User: The target is a MoaD/ThiS family protein from the Terrabacteria group.

Target sequence: MAVTVYVASVIQRAVGDQKQLEAEGSTIAELIDDLESRYPGFRAQVSDESGALHRFVNVYLNDEDVRYLQGTGTALSEGDSVSFLPALAGGR

Starting minibinder sequence: SEEEDREMFPALSGLAQALLMRGKNPEVRKRKLRASVKRHAGEEGLRRYRSTIDRVAEIWKEKYRELMAEEAANQ

Predicted starting complex, target first:
């Protein structure tokens, strides 16, 4: 599945300073694998050592936080948007 | 309630950021925040979380300005 990926500024360095790029995968986990294969170090920015998403990183499939779906096992469709962003504290 | 607002604010704030990163303007972002609340909590949710939706939408107008200033500085 070809998807458009958006990354927040703190993660952009891991993908060659891009804020938007194309990637492929049938699930969020496979998408992260595709990005890691092209940008070594990307997985470390979004996943902990167990392979789960960092608690400080939110991943949205379109308008839904994947933590409320199937997490990294969430299925992707052609033309989806996937956003990787830092989890924001309530304050400044 | 206060407890529900504590959980709803971070969820909506995350969605607002994702929409901003996708280039959605403030009007579209607020509409989608409302759509998300309606999807998860119905019309009652829209009434209950009206101020939370408004607050999140306003906060992210300011963060958009900050993001655009950072992008200009990096150009």
């Amino acid at each position: 599945m070809a998807v458009t990926v958006y990354v927040a500024s703190v993660i952009q360095r891991a993908v060659g300073d891009q804020k938007q790029l194309e990637a492929e995968g049938s699930t969020i986990a496979e998408l992260i694998d595709d990005l890691e294969s092209r940008y070594p170090g990307f997985r470390a920015q979004v996943s902990d050592e167990s392979g789960a998403l960092h608690r400080f990183v939110n991943v949205y499939l379109n308008d839904e936080d994947v933590r409320y779906l199937q997490g990294t096992g969430t299925a992707l469709s052609e033309g989806d948007s996937v956003s990787f962003l830092p989890a924001l504290a309530g304050g400044r | 309630s206060e407890e529900e607002d504590r959980e709803m604010f971070p969820a909506l704030s995350g969605l607002a950021q994702a929409l901003l990163m996708r280039g959605k303007n403030p009007e579209v972002r607020k509409r989608k925040l409302r759509a998300s609340v309606k999807r998860h909590a119905g019309e009652e949710g829209l009434r209950r979380y009206r101020s939370t939706i408004d607050r999140v939408a306003e906060i992210w107008k300011e963060k958009y300005r900050e993001l655009m200033a950072e992008e200009a500085a990096n150009q």

Expert: The structures and binding effects are all computed, not measured, and may be mistaken.

User: Is predicted binding tighter or looser after E7A+L67K in the binder?

Expert: Tighter, so this candidate becomes the parent sequence. Binder position 7, in helix 1, has no lasting contact with the target as glutamate or alanine. L67 in helix 3 has none either, and the new lysine sits near the like charge of target K19. These contacts don't explain the gain, and neither substitution can be credited alone.

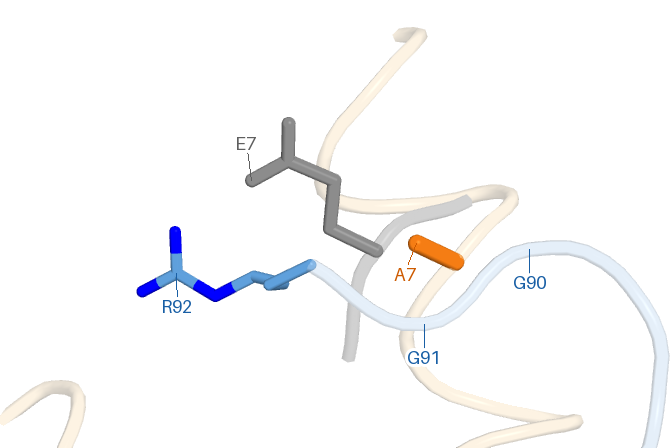
E7A near target G90, G91 and R92, with the old side chain gray, the new one orange and target residues blue. These views use one predicted model apiece and draw its polar contacts as dashes; only those that persist from model to model count as bonds in the text.

User: Is the A7H candidate predicted to be a stronger binder than the parent sequence?

Expert: No, about equivalent, and A7 stays. Histidine, like alanine, finds no regular partner on the target, which suggests that this position contributes little directly to the interface.

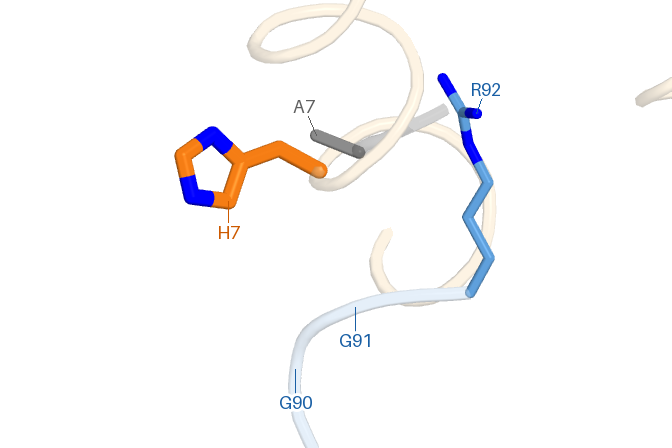
A7H with target G90, G91 and R92.

User: What happens to binding in the G14V candidate?

Expert: It is predicted to go down sharply. Binder G14, in helix 1, just grazes target Y60 and L85, and with valine there is no reliable bound structure. Having no side chain, glycine lets a helix approach a surface closely. Valine branches right beside the backbone and is probably too wide for this gap.

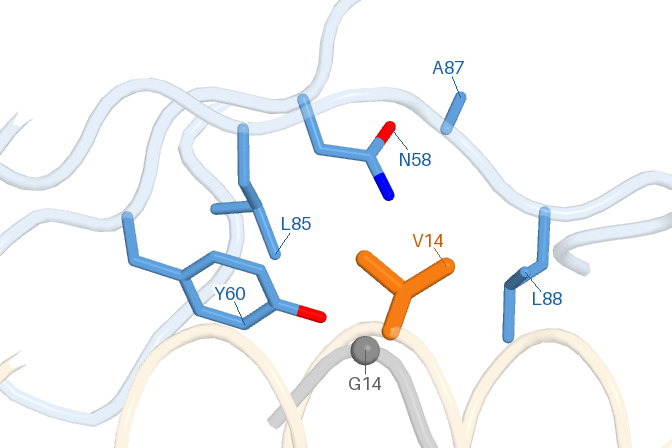
G14V laid onto the parent's pose, with target N58, Y60, L85 and L88.

User: Tighter or looser in the predictions after Q17N+L19I?

Expert: Much looser. In the parent's first helix, Q17 rests against target L85 and L19 brushes target D63, while the candidate cannot be placed with confidence. Asparagine shortens the reach of position 17, and both new residues favor helices less than those they replace. Either substitution, or both, could be responsible.

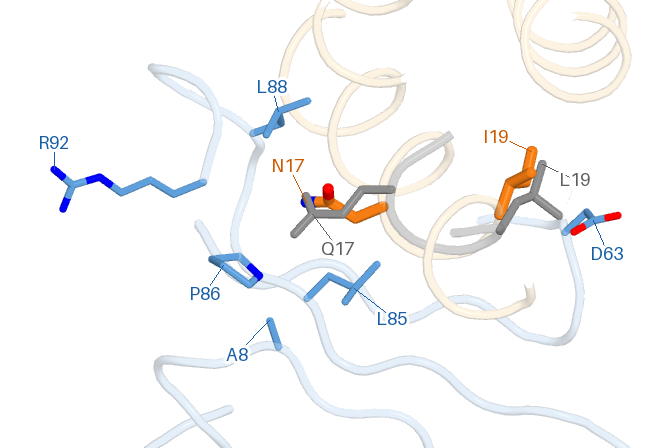
Q17N+L19I with target A8, D63, L85 and P86.

User: Is S13E+R39M expected to bind more strongly than the parent sequence?

Expert: No, far more weakly. Binder S13 in helix 1 has no consistent target contact, but R39 in helix 2 forms a salt bridge with target E64. The candidate has no convincing docked arrangement. Uncharged methionine cannot keep that bridge, which is a plausible cause, though the new glutamate may also matter.

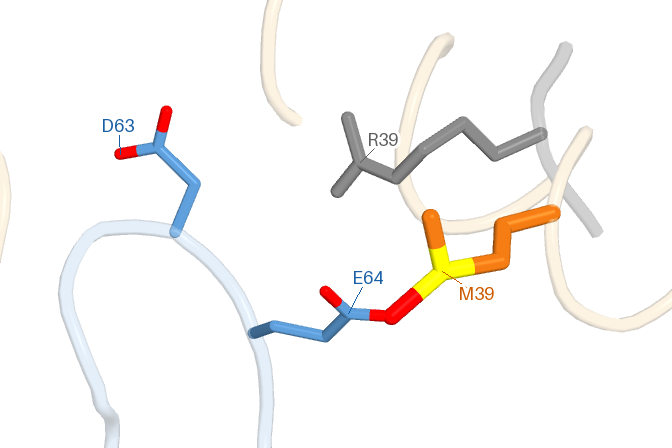
R39M with target D63 and E64.

User: What does G14S do to binding?

Expert: Binding is predicted to go up, and G14S joins the parent sequence. Where glycine only skims the surface, serine lies against target Y60 and hydrogen bonds to both N58 and Y60. Binder M21 also recovers a contact with target L85 seen in the starting design. Serine seems small enough to fit where valine does not, and its hydroxyl suits the polar groups lining the gap.

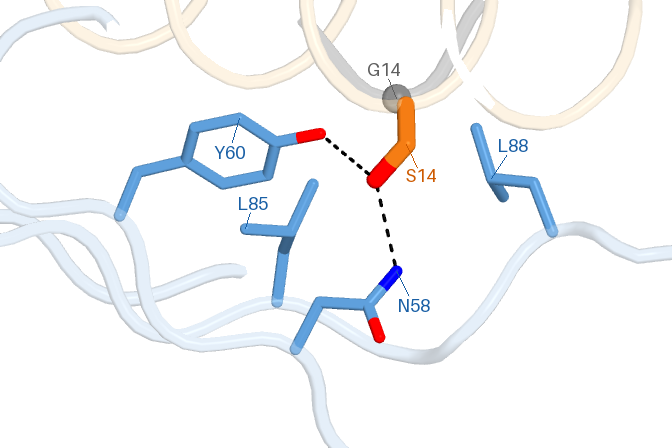
G14S with target N58, Y60, L85 and L88.

User: Is modelled binding tighter or looser with M21E+R22Y?

Expert: Looser by a wide margin. In binder helix 1, M21 lies across target Y6, V7, A8 and L85. Its neighbor R22 touches target Y6, N62 and S81, hydrogen bonds to the N62 backbone and forms a salt bridge with D63. No dependable complex emerges for the candidate. Glutamate would bring charge onto a largely nonpolar patch and tyrosine would give up the bridge, but their effects can't be separated here.

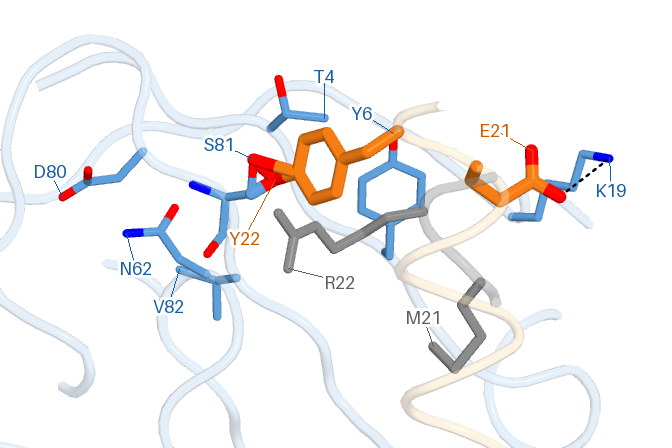
M21E+R22Y with target T4, Y6, N62 and S81.

User: Does K32N make a stronger predicted binder than the parent sequence?

Expert: No, a much weaker one. From binder helix 2, K32 leans on target D63 and pairs with its negative charge. With asparagine, the binder's placement becomes uncertain. This side chain is shorter and neutral, so the site probably needs reach and positive charge, and polarity alone is not enough.

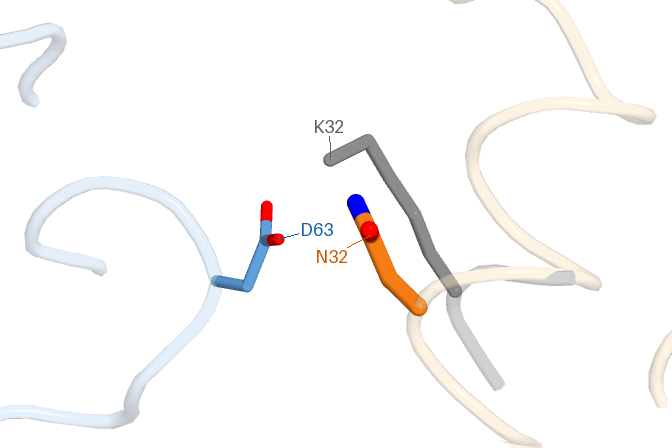
K32N overlaid on the parent's pose, with target D63.

User: What happens to binding with L15V?

Expert: It falls steeply in the predictions. Binder L15, in helix 1, fits against target Y60 and D63, and its backbone hydrogen bonds to Y60. The valine candidate has no well-defined binding mode. Valine is still hydrophobic, but it is shorter and less comfortable in a helix, so it may both underfill the space and disturb that backbone bond.

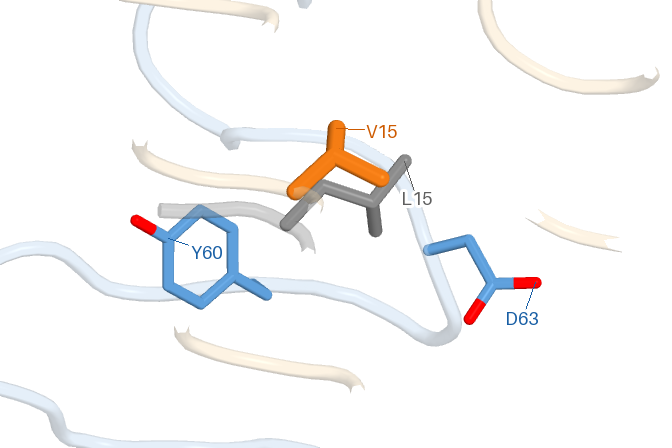
L15V with target Y60 and D63.

User: Should I expect tighter or looser binding after S14Y+R22F?

Expert: Far looser, as predicted without any trustworthy complex. The substitutions remove the binder serine that bonds to target N58 and Y60, and the arginine that engages target N62 and D63. Tyrosine is probably too large for position 14, and phenylalanine offers neither charge nor side-chain hydrogen bonds. How much each costs is unknown.

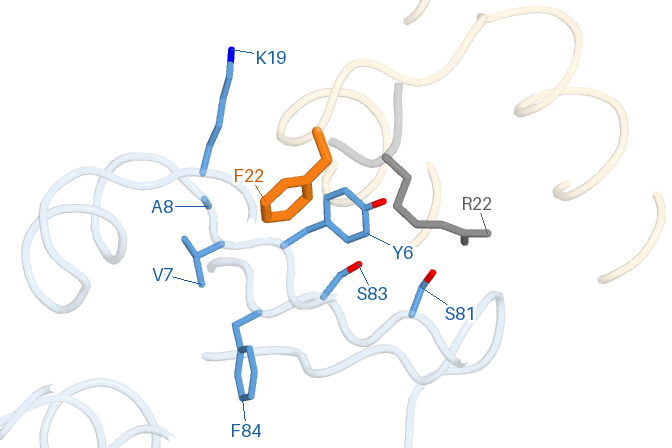
R22F laid onto the parent's pose, with target Y6, S81 and S83.

User: Is the R39A candidate computed to bind more strongly than the parent sequence?

Expert: No, much more weakly. Alanine cannot make the salt bridge from binder R39 to target E64, and the bound arrangement is no longer clear. This time position 39 changes alone, so losing the arginine is enough for a large predicted drop. That also fits the outcome of S13E+R39M, without showing that S13E is harmless.

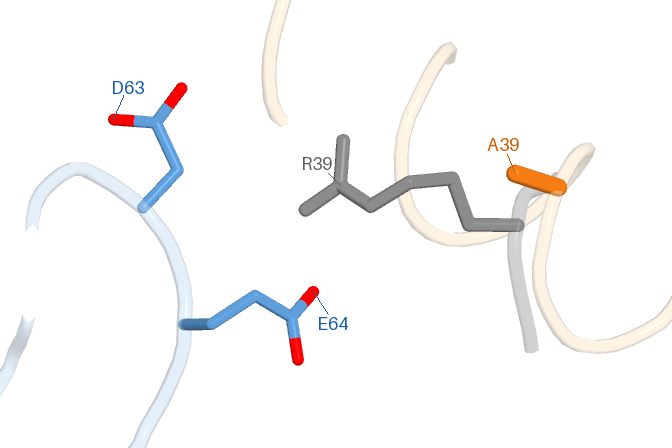
R39A superimposed on the parent's pose, with target D63 and E64.

User: How does binding respond to A18F?

Expert: It is expected to drop a long way. Binder A18, in helix 1, nestles against target Y60 and L85, and phenylalanine leaves no credible fit. Those neighbors might seem to invite a larger hydrophobic group, but the methyl apparently fills the available room already. A ring would probably push the helix away.

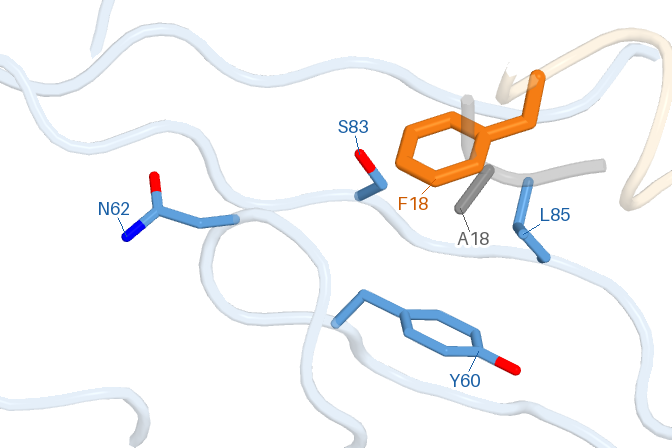
A18F with target Y60, N62, S83 and L85.

User: Tighter or looser predicted binding after R22K?

Expert: Much looser, with no secure placement on the target. Lysine keeps the positive charge but lacks arginine's flat guanidinium group, which donates hydrogen bonds in several directions. Binder R22 may need that group to engage target D63 and the N62 backbone together while lying against Y6. Charge alone appears insufficient.

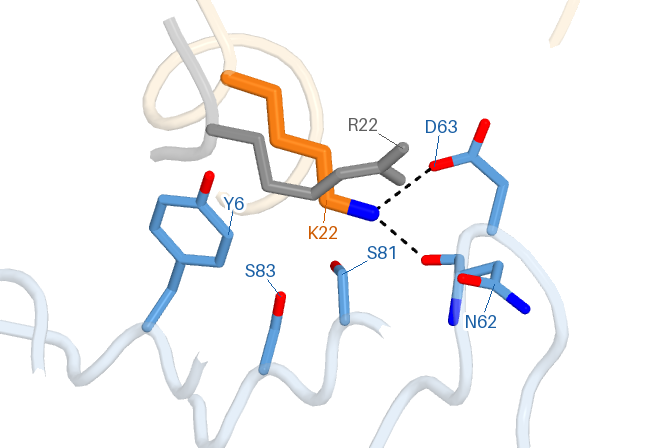
R22K with target Y6, N62, D63 and S81.

User: Is R29I a stronger binder than the parent sequence in the predictions?

Expert: Yes, stronger, and the substitution is carried forward. Binder position 29, in helix 2, makes no sustained target contact with either side chain. Elsewhere, a salt bridge between binder E71 and target K19 disappears, so the contacts don't account for the improvement. An effect on the binder's own fold is possible, but that is a guess.

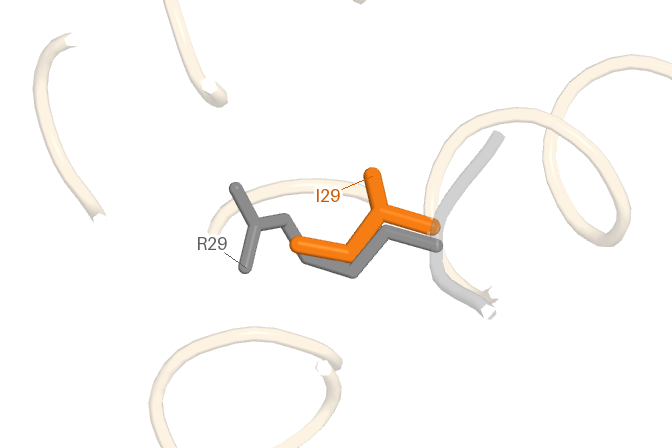
R29I, with no target residue close enough to be drawn.

User: What happens to binding in the L15E candidate?

Expert: Predicted binding goes down heavily. The parent's L15 sits against target Y60 and D63, whereas the candidate has no reliable docking position. Glutamate would replace a nonpolar surface beside the ring and put a negative charge next to an aspartate. Together with L15V, this suggests that both leucine's shape and its hydrophobicity matter.

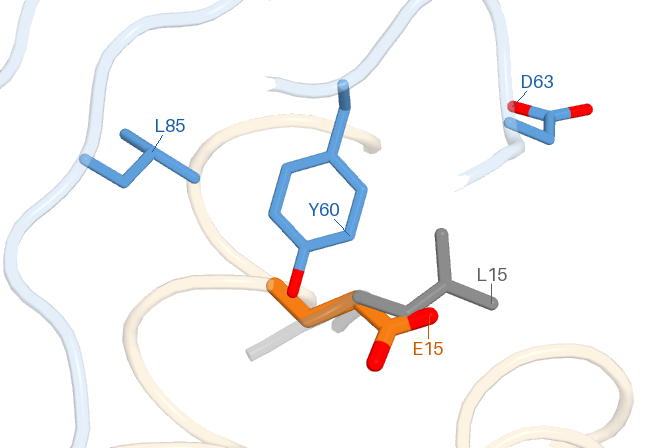
L15E with target Y60, D63 and L85.

User: Is computed binding tighter or looser after R22E?

Expert: Far looser. Binder R22 pairs with target D63, and reversing its charge leaves the complex unresolved. Glutamate would be expected to repel that aspartate and cannot donate arginine's hydrogen bond to the target N62 backbone. Since lysine also fares badly, losing arginine's particular geometry may be enough even without repulsion.

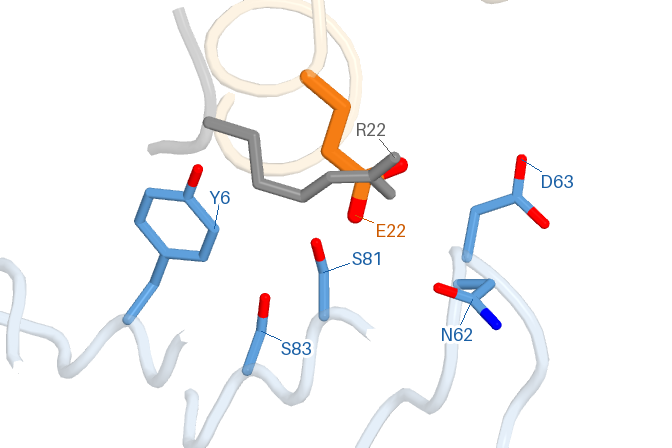
R22E with target Y6, N62, D63 and S81.

User: Is the M21I candidate predicted to bind more strongly than the parent sequence?

Expert: No, more weakly, though the loss is less severe. Binder M21 spans target Y6, V7, A8 and L85, while isoleucine keeps only the contact with Y6. Methionine's long, flexible chain seems able to spread across a patch that a shorter, branched one cannot cover.

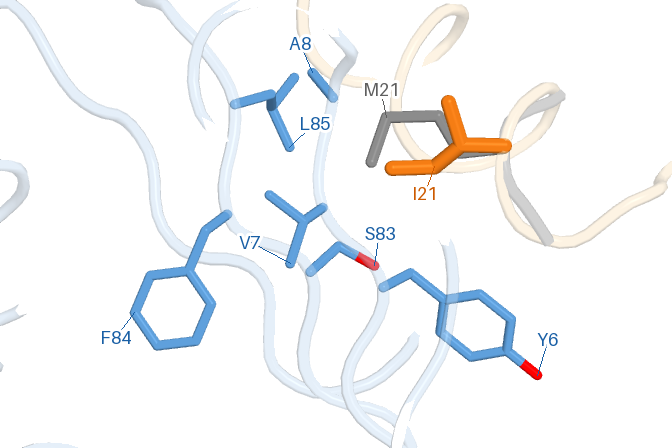
M21I with target Y6, V7, A8 and L85.

User: What becomes of binding with A41V?

Expert: It is predicted to stay about where it is, so the parent sequence keeps A41. This position in binder helix 2 has no persistent target contact as alanine or valine, and the extra bulk appears to be tolerated without benefit.

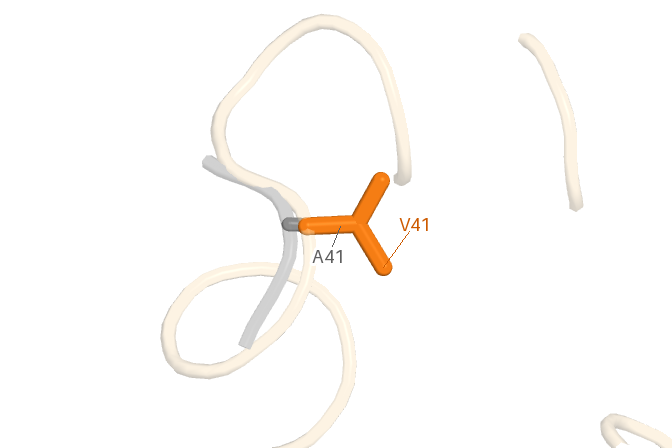
A41V, with no target residue near enough to be shown.

User: Which design comes out best overall?

Expert: The one carrying E7A+G14S+R29I+L67K, which has a confidently modelled interface and is predicted to bind far better than the starting design.

Its sequence is: SEEEDRAMFPALSSLAQALLMRGKNPEVIKRKLRASVKRHAGEEGLRRYRSTIDRVAEIWKEKYREKMAEEAANQ

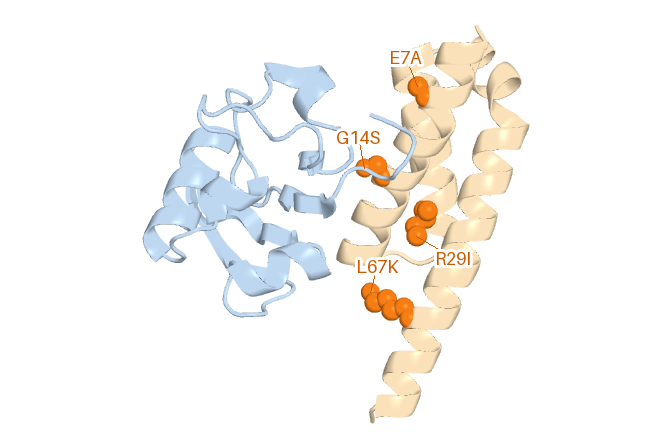
The whole final complex, with the target pale blue, the binder pale orange and the side chains that differ from the start as orange spheres.

User: What does this target want from a binder?

Expert: The predictions favor a first helix lying close against target Y60 and L85, with small side chains at binder positions 14 and 18. Serine is the best of those tried at 14, where it hydrogen bonds to target N58 and Y60, and alanine suits 18. Around them, longer side chains supply the packing: binder L15 on target Y60 and D63, binder Q17 on target L85, and a flexible, nonpolar M21 across target Y6, V7, A8 and L85.

They also favor positive charge facing the target's acidic pair, with binder R22 and K32 at D63 and binder R39 at E64, supported by a hydrogen bond from binder H40. Position 22 appears to need arginine specifically. Binder positions 7, 29 and 41, which lack steady target contacts, are more forgiving, and changes at such sites can help for reasons the contacts don't reveal.

The predictions argue against bulk at 14 or 18, shorter branched residues at 15 or 21, negative charge at 15 or 22, and removing any of the salt bridges to target D63 and E64.